# Remodelling a nanobody against a Veillonella AMP-binding enzyme

The starting design was a nanobody that sat with all three CDR loops and part of its framework against an AMP-binding enzyme from Veillonella, possibly a single domain of it.

Target: MELYLQSLQGVSEVAIIDIADEIRGEDYVVYMVLDGEARLSEVIELLHNKRPPVEWPKAIIEIPVLPLTECSKVDKRKLKEWYNKG

Starting nanobody: QVQLVETGGGLVQAGGSLRLSCAASGNISSLFRMGWYRQAPGKQRELVAAIFINGDTAYADSVQGRFTISRDNAKNAVYLQMNSLTPEDTAVYFCNAETRKDGIYVNDYQYWGQGTQVTVSS

Modelled complex:
Amino acid sequence: MELYLQSLQGVSEVAIIDIADEIRGEDYVVYMVLDGEARLSEVIELLHNKRPPVEWPKAIIEIPVLPLTECSKVDKRKLKEWYNKG
Amino acid sequence: QVQLVETGGGLVQAGGSLRLSCAASGNISSLFRMGWYRQAPGKQRELVAAIFINGDTAYADSVQGRFTISRDNAKNAVYLQMNSLTPEDTAVYFCNAETRKDGIYVNDYQYWGQGTQVTVSS
Repeated sequence: MELYLQSLQGVSEVAIIDIADEIRGEDYVVYMVLDGEARLSEVIELLHNKRPPVEWPKAIIEIPVLPLTECSKVDKRKLKEWYNKG
Repeated sequence: QVQLVETGGGLVQAGGSLRLSCAASGNISSLFRMGWYRQAPGKQRELVAAIFINGDTAYADSVQGRFTISRDNAKNAVYLQMNSLTPEDTAVYFCNAETRKDGIYVNDYQYWGQGTQVTVSS
């Protein structure tokens, strides 16, 4: 899924976090940075038209920039904090 | 349902400042991310600032250091302080809020304001 979403026109960066789901066992959330050539609604519509519902993420969230660690890697802990309330 | 109303747009000279306000009404307890988008003539809408439920903020490179998003829970309001404005900042600015819901349709529960025009003259 990450490679597929990264390949879409207008998608600049993609990051995925795993989340627990008691009903489905495991689920995931997608964060995206868009470059102004695509809108989030267009990406969601394309996903819904091209991929079956079983493959869909729990959410796709647009952000202006990916959070990075001091080592310049994607800070997935911060991404999880942004999704969870506490 | 949540309703969002933007205010504070207008005409300003380059180098000037504006503060946009977004008043939220209705049940806002489920909102987890609010943001400001802008749309310049002939361009797609872009996200310039976001504030998350834990209070963290994020900004597009083009506005980093000049724009500040903040939230006032007592007034049910989100603000965008815009400093050092340039003509490239001219756009309609939209307030946006996302809710978190169980299921795979979180983004189908977005709320948008009507937009407020910001015009920066040289």

CDR1 and the framework covered the target's Ile61 to Pro64 stretch. CDR2 leaned on the target helix carrying Lys78 and Trp82, while CDR3 reached target His48, Trp56 and Pro57. Numbering is sequential along each chain, not by an antibody scheme. Every structure and outcome here is a model's prediction, not an experimental result.

## Step 1: Phe32→Leu + Ile53→Arg

In the nanobody, Phe32 rested on target Ile61, and Ile53 on target Lys85. Predicted affinity after these substitutions turned out far higher, and the variant became the working design.

The pose shifted. Leu32 touched target Ile61 and Tyr83, and Arg53 lay along target Lys85 and Gly86. Nanobody Arg33 and Glu98 also closed onto target Ile61, with Glu98 hydrogen-bonding to the neighbouring backbone, while Tyr105 left target Trp56. A closer seating on the strand may explain the gain, though neither substitution can take sole credit.

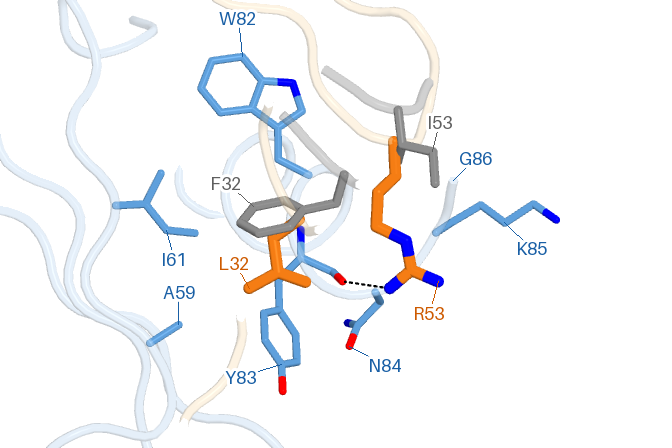
Phe32→Leu + Ile53→Arg, with old side chains gray, new ones orange, and target residues, including Ile61, Tyr83 and Lys85, blue. Only one of the repeated predictions is pictured each time, with dashes for its possible hydrogen bonds; a bond that most other predictions lack is treated as absent in the text.

## Step 2: Phe52→Tyr + Val106→Pro + Tyr109→His

Phe52 lay against target Ile63 and Trp82, and Val106 against target Trp56. Tyr109 covered target Ile44, Ala59 and Ile60 and hydrogen-bonded to the target's Pro57 backbone. With all three replaced, the nanobody was predicted to bind far worse. No reliable pose emerged, leaving the cause unresolved.

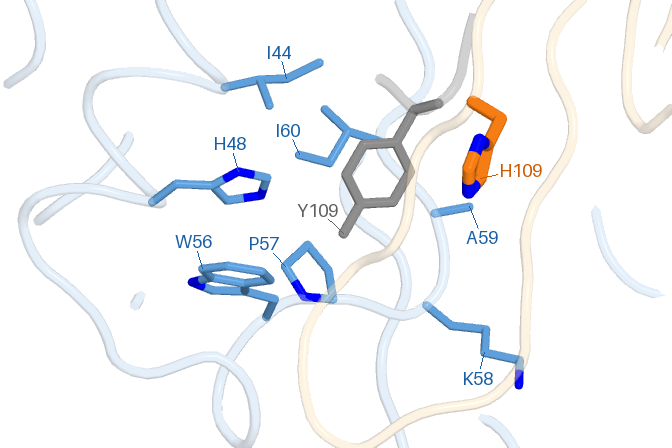
Tyr109→His, overlaid on the earlier pose near target Ile44 and Pro57.

## Step 3: Phe52→Ile + Tyr109→Phe

This pair removed the ring facing target Ile63 and Trp82, and the hydroxyl of the tyrosine beside target Pro57. As modelled, it appeared to impair binding severely. The nanobody could not be placed with confidence; perhaps branched isoleucine fitted poorly where a flat ring had been.

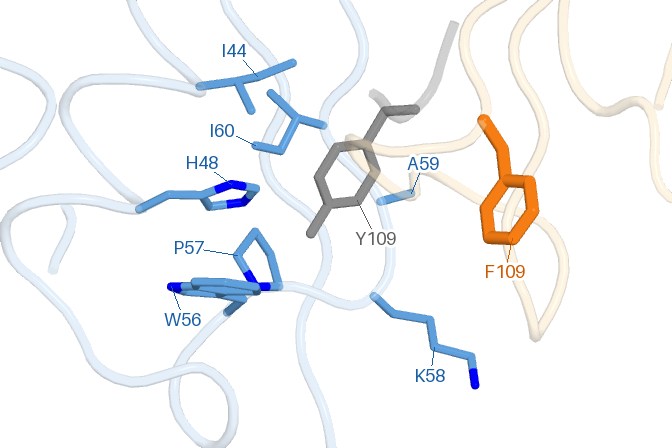
Tyr109→Phe, superimposed on the earlier pose beside target Pro57 and Ile60.

## Step 4: Arg33→Asn + Phe52→Arg + Tyr109→Asn

Arg33 touched target Ile61 and hydrogen-bonded to the target's Glu62 backbone, while both aromatics covered largely nonpolar surface. The variant seemed, in prediction, to bind far less strongly than the working design. It had no dependable pose, plausibly because three anchoring points changed at once.

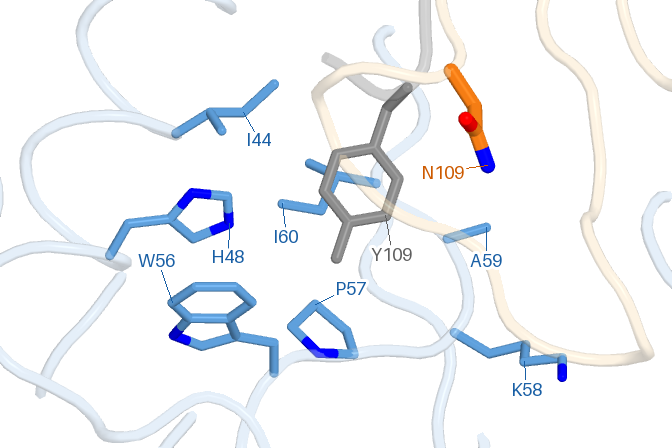
Tyr109→Asn, laid onto the earlier pose near target Ile44 and Ala59.

## Step 5: Arg53→Glu + Asn54→His + Asp56→Tyr

Arg53 and Asn54 both touched target Lys85. Asp56 formed a salt bridge with target Lys78 and a hydrogen bond with target Trp82. Computed affinity came out far lower, with no settled pose. Tyrosine cannot keep that salt bridge, although the charge reversal at 53 could have mattered as much.

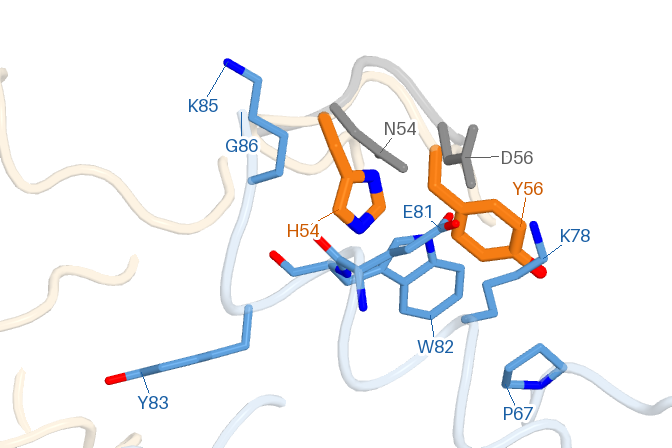
Asn54→His + Asp56→Tyr, overlaid on the earlier pose by target Lys78, Trp82 and Lys85.

## Step 6: Arg33→Asn + Thr99→Lys

Arg33 held the target's Glu62 backbone, whereas Thr99 only grazed target Lys58 and Ala59. With these substitutions in place, the nanobody was expected to bind much worse. Its placement was uncertain. Asparagine may have been too short to reach the strand, or the new lysine unwelcome beside target Lys58.

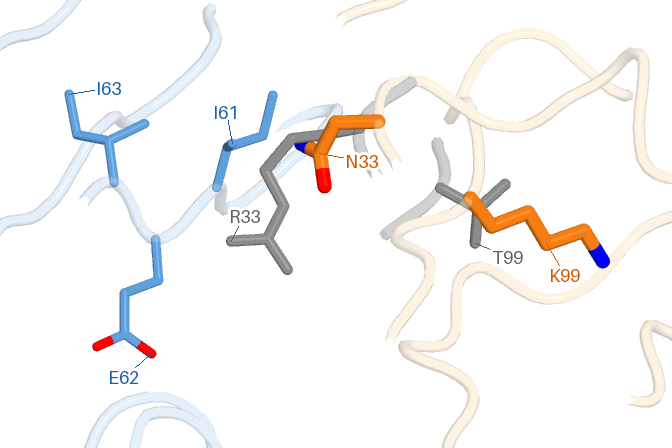
Arg33→Asn + Thr99→Lys, set on the earlier pose with target Ile61 to Ile63.

## Step 7: Arg33→Gly + Asn54→Gly

Here the residues touching target Ile61, Glu62 and Lys85 lost their side chains. The change appeared to weaken modelled binding greatly, and no convincing pose remained. Glycine both removes contacts and loosens loops, and either effect might have contributed.

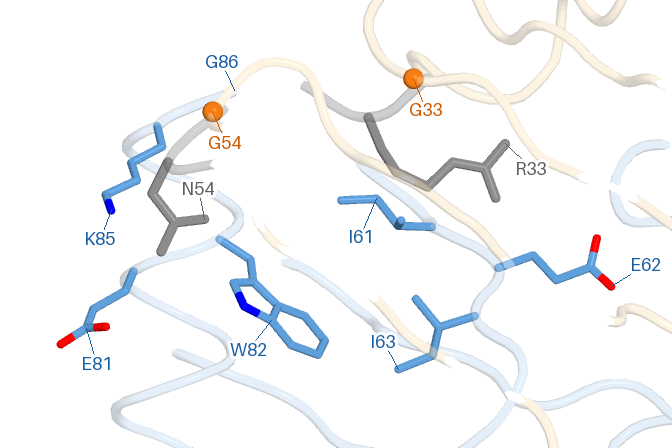
Arg33→Gly + Asn54→Gly with target Ile61, Glu62 and Lys85.

## Step 8: Phe52→Tyr + Arg53→Lys

Phe52 met target Ile63 and Trp82, and Arg53 met the target's last two residues. This variant was predicted to bind far less strongly than the working design. Conservative as both substitutions were, the pose became unreliable. The added hydroxyl may have suited the nonpolar site poorly, or lysine may have lacked arginine's reach.

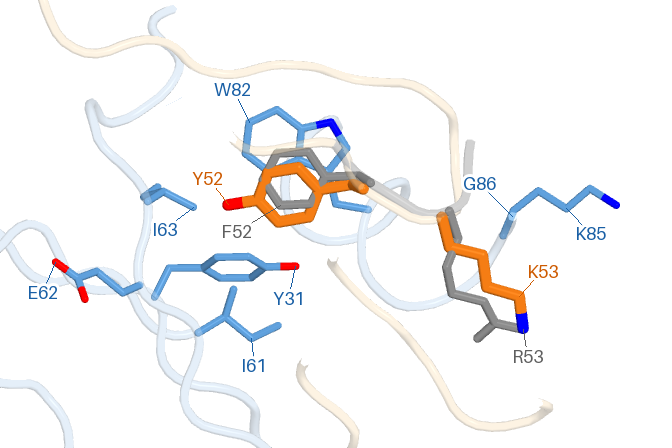
Phe52→Tyr + Arg53→Lys, superimposed on the earlier pose near target Ile63, Trp82 and Gly86.

## Step 9: Asn54→Tyr + Arg100→Phe

Asn54 rested on target Lys85, and Arg100 on target Lys58 and Tyr83. Predicted affinity turned out far lower. There was no trustworthy pose to inspect, so crowding by the new rings is only a guess.

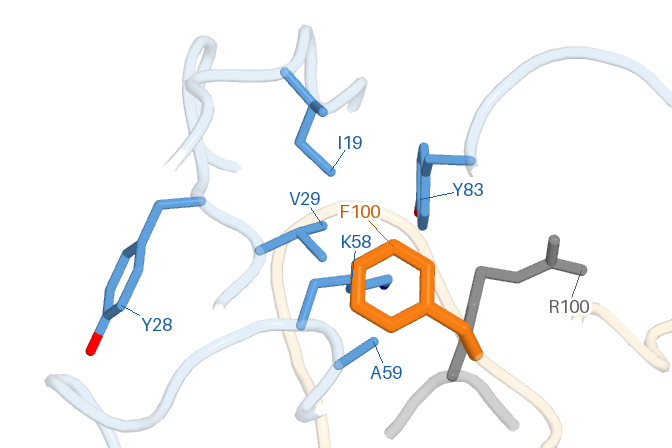
Arg100→Phe, laid onto the earlier pose by target Lys58 and Tyr83.

## Step 10: Asn54→Gln + Tyr109→Leu

Asn54 bordered target Lys85, and Tyr109 covered the patch around target Ile44 and Ile60. With both replaced, the modelled nanobody bound far worse.

Gln54 touched target Trp82 and Lys85, but Leu109 found no lasting partner. The pose shifted, with nanobody Lys101 releasing target Lys58 and Tyr105 regaining target Trp56. This wider rearrangement may have cost more than any single contact, and either substitution could have caused it.

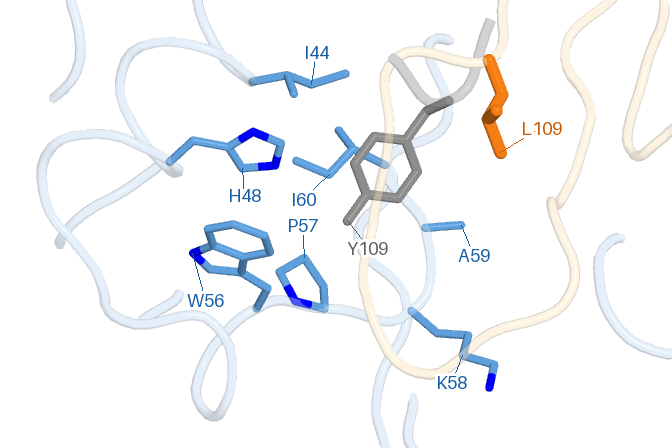
Tyr109→Leu with target Ile44, Lys58 and Ile60.

## Step 11: Asp56→Gln + Ala58→Ile + Tyr109→Arg

Asp56 paired with target Lys78, the nanobody's Ala58 sat on target Pro64, and Tyr109 lay over target Ile60. These substitutions appeared to impair computed binding heavily, leaving no clear pose. A lost salt bridge or extra bulk against the proline could account for it.

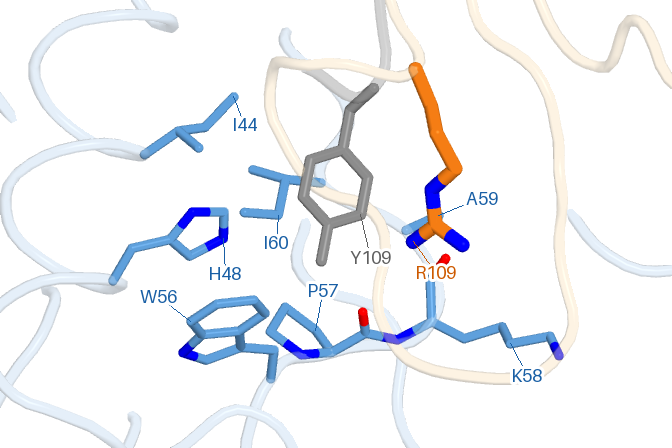
Tyr109→Arg, overlaid on the earlier pose near target Ile44 and Ile60.

## Step 12: Leu32→Ile + Phe52→Asn + Arg53→Glu

Leu32 touched target Ile61 and Tyr83, Phe52 touched target Ile63 and Trp82, and Arg53 followed the target's tail. In the prediction, this variant bound much less strongly than the working design. No firm pose resulted. Losing the ring and reversing the charge are both reasonable suspects.

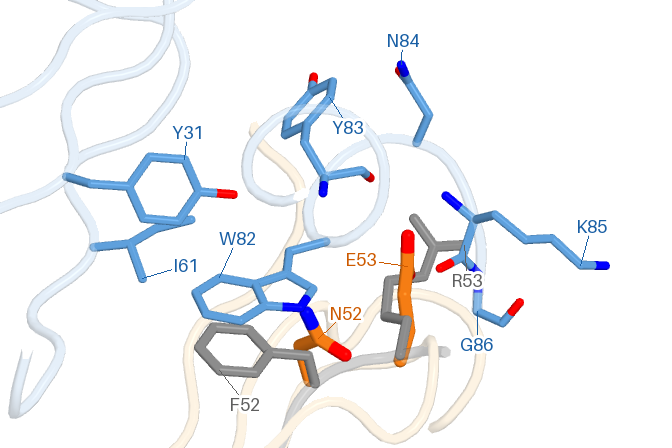
Phe52→Asn + Arg53→Glu, set on the earlier pose beside target Trp82, Lys85 and Gly86.

## Step 13: Asn54→Ser + Lys101→Ser

Asn54 contacted target Lys85. Lys101 lay against target Lys58 and hydrogen-bonded to the backbones of target Trp56 and Lys58, but sat near the target's like-charged Arg24. Predicted affinity was essentially unchanged, and the working design stayed as it was.

Ser54 still touched target Lys85, and Ser101 kept the main-chain pairing with target Lys58. That pairing needs no lysine, and relief from repulsion may have offset the lost side-chain contacts.

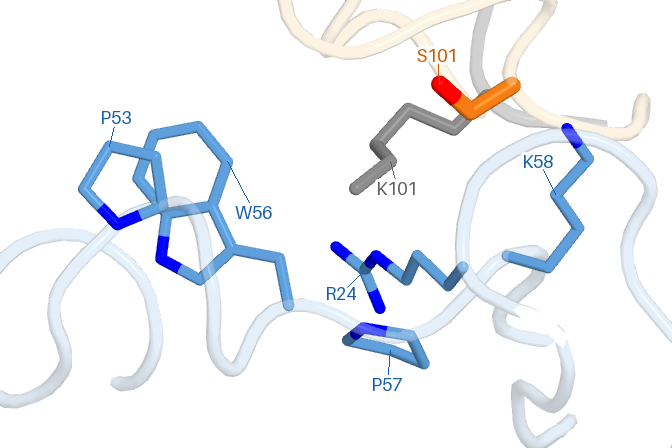
Lys101→Ser with target Arg24, Trp56 and Lys58.

## Step 14: Asn54→Asp + Glu98→Ile + Asn107→Gly

Asn54 touched target Lys85, and Asn107 brushed target His48. Glu98 rested on target Ile61 and hydrogen-bonded to the backbone of target Glu62, bringing two acids close together. With these substitutions in place, the nanobody was predicted to bind better, and all three were carried forward.

Ile98 kept the contact with target Ile61 without the charge conflict. Asp54 gained a main-chain hydrogen bond to target Lys85, despite lying near target Glu81, and Gly107 remained marginal. Placing a hydrophobic residue on the strand is an attractive explanation, but it was never tested alone.

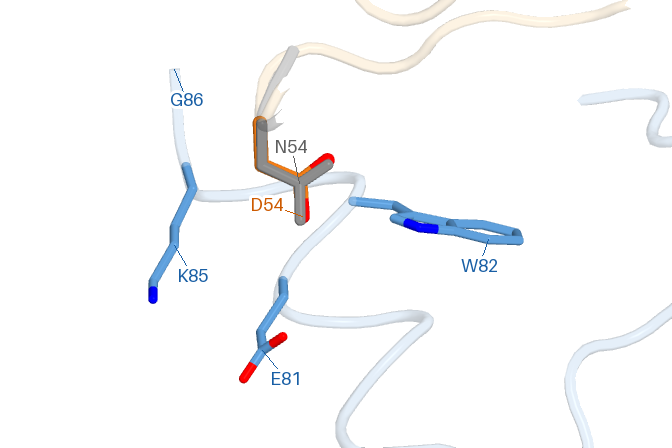
Asn54→Asp with target Glu81, Trp82 and Lys85.

## Step 15: Arg100→Leu + Asp108→Gly

Arg100 now leaned only on target Lys58, and Asp108 had no consistent partner. The pair appeared to leave modelled binding about the same and was not kept.

Leu100 preserved the contact, and Gly108 skimmed target Ala59. Nanobody Gln44 and Arg53 gained hydrogen bonds to the target backbone while Asp54 and Lys101 lost main-chain pairings, changes that perhaps cancelled.

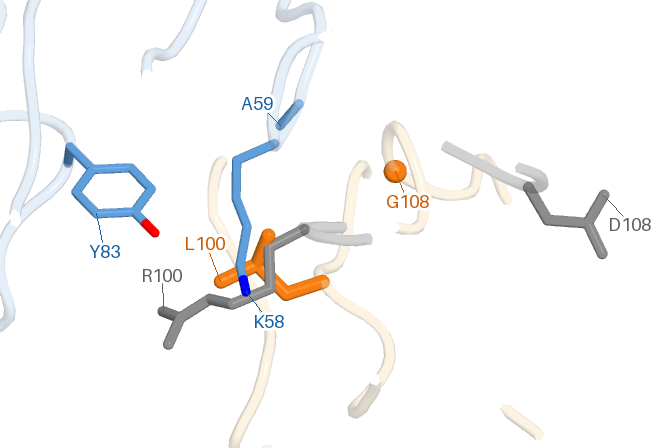
Arg100→Leu + Asp108→Gly with target Lys58, Ala59 and Tyr83.

## Step 16: Leu32→Phe + Arg33→Pro + Thr99→Ser

Leu32 and Arg33 shared target Ile61, Arg33 held the target's Glu62 backbone, and Thr99 made only glancing contact. The variant was expected to bind far less strongly than the working design. Its pose was unresolved. Proline cannot donate arginine's hydrogen bond and may have distorted CDR1, though the reversion at 32 could also have contributed.

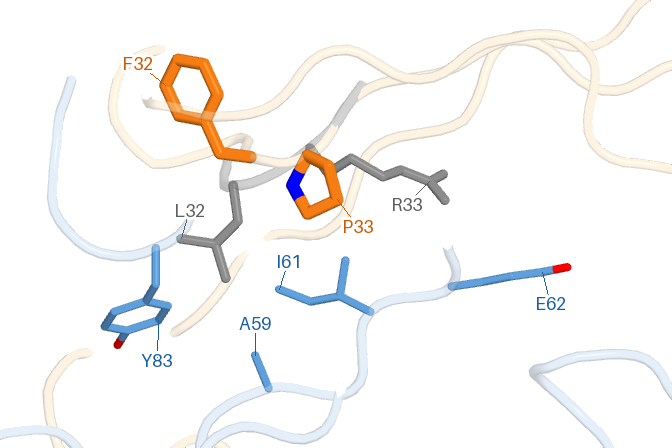
Leu32→Phe + Arg33→Pro, overlaid on the earlier pose by target Ile61, Glu62 and Tyr83.

## Step 17: Arg100→Leu + Tyr109→Asp

Arg100 touched target Lys58, while Tyr109 spanned target Ile44, Pro57, Ala59 and Ile60. Computed affinity turned out about the same, so the working design stood.

Asp109 made no stable contact, and Lys101 lost its main-chain pairing. However, Leu100 and Arg53 reached target Tyr83, Asp54 reached target Trp82, and Tyr105 reached target Lys58. These gains may have compensated. For all its contacts, Tyr109 seemed dispensable in this setting.

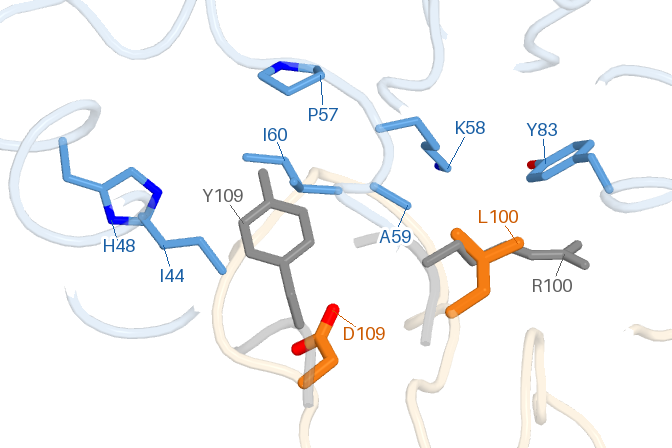
Arg100→Leu + Tyr109→Asp with target Ile44, Lys58 and Tyr83.

## The final design and what the target favors

The best design came from step 14 and was predicted to bind far better than the start, with a confidently modelled interface. It carried Phe32→Leu + Ile53→Arg + Asn54→Asp + Glu98→Ile + Asn107→Gly.

Final nanobody: QVQLVETGGGLVQAGGSLRLSCAASGNISSLLRMGWYRQAPGKQRELVAAIFRDGDTAYADSVQGRFTISRDNAKNAVYLQMNSLTPEDTAVYFCNAITRKDGIYVGDYQYWGQGTQVTVSS

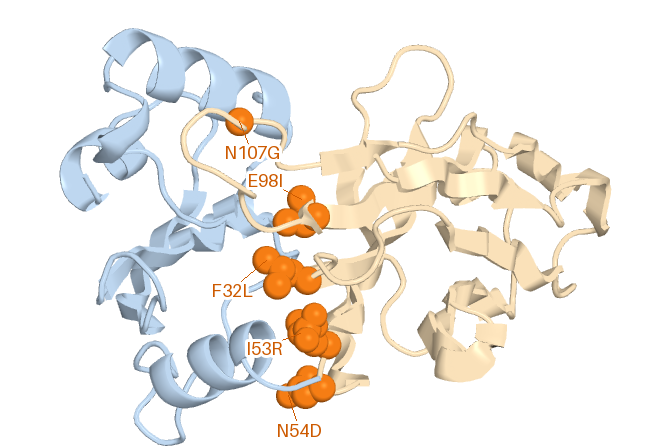
The final complex, with the target pale blue, the nanobody pale orange, and side chains that differ from the start as orange spheres.

The predictions favor a binder that covers the target's Ile61 to Pro64 stretch with nonpolar side chains and secures it with hydrogen bonds. Aliphatic Leu32 and Ile98 met target Ile61, Phe52 bridged target Ile63 and Trp82, and Leu47 and Ala58 met target Pro64. Arg33 and Tyr37 hydrogen-bonded to target Glu62. Toward the target's C-terminus, the favored arrangement has arginine at nanobody position 53 and aspartate at 56, the latter paired with target Lys78.

The predictions argue against disturbing nanobody Arg33, Phe52, Arg53 or Asp56. Every variant that replaced one fared far worse, even with conservative chemistry, although none was changed alone. Placing an acid beside target Glu62 may also be best avoided.

There was more latitude elsewhere in the nanobody. Position 54 accepted serine or aspartate, whereas larger residues and glycine appeared only in much weaker predicted binders. Position 100 accepted leucine, and 101 accepted serine. Tyr109 remains the cautious choice, since only one combination tolerated its loss.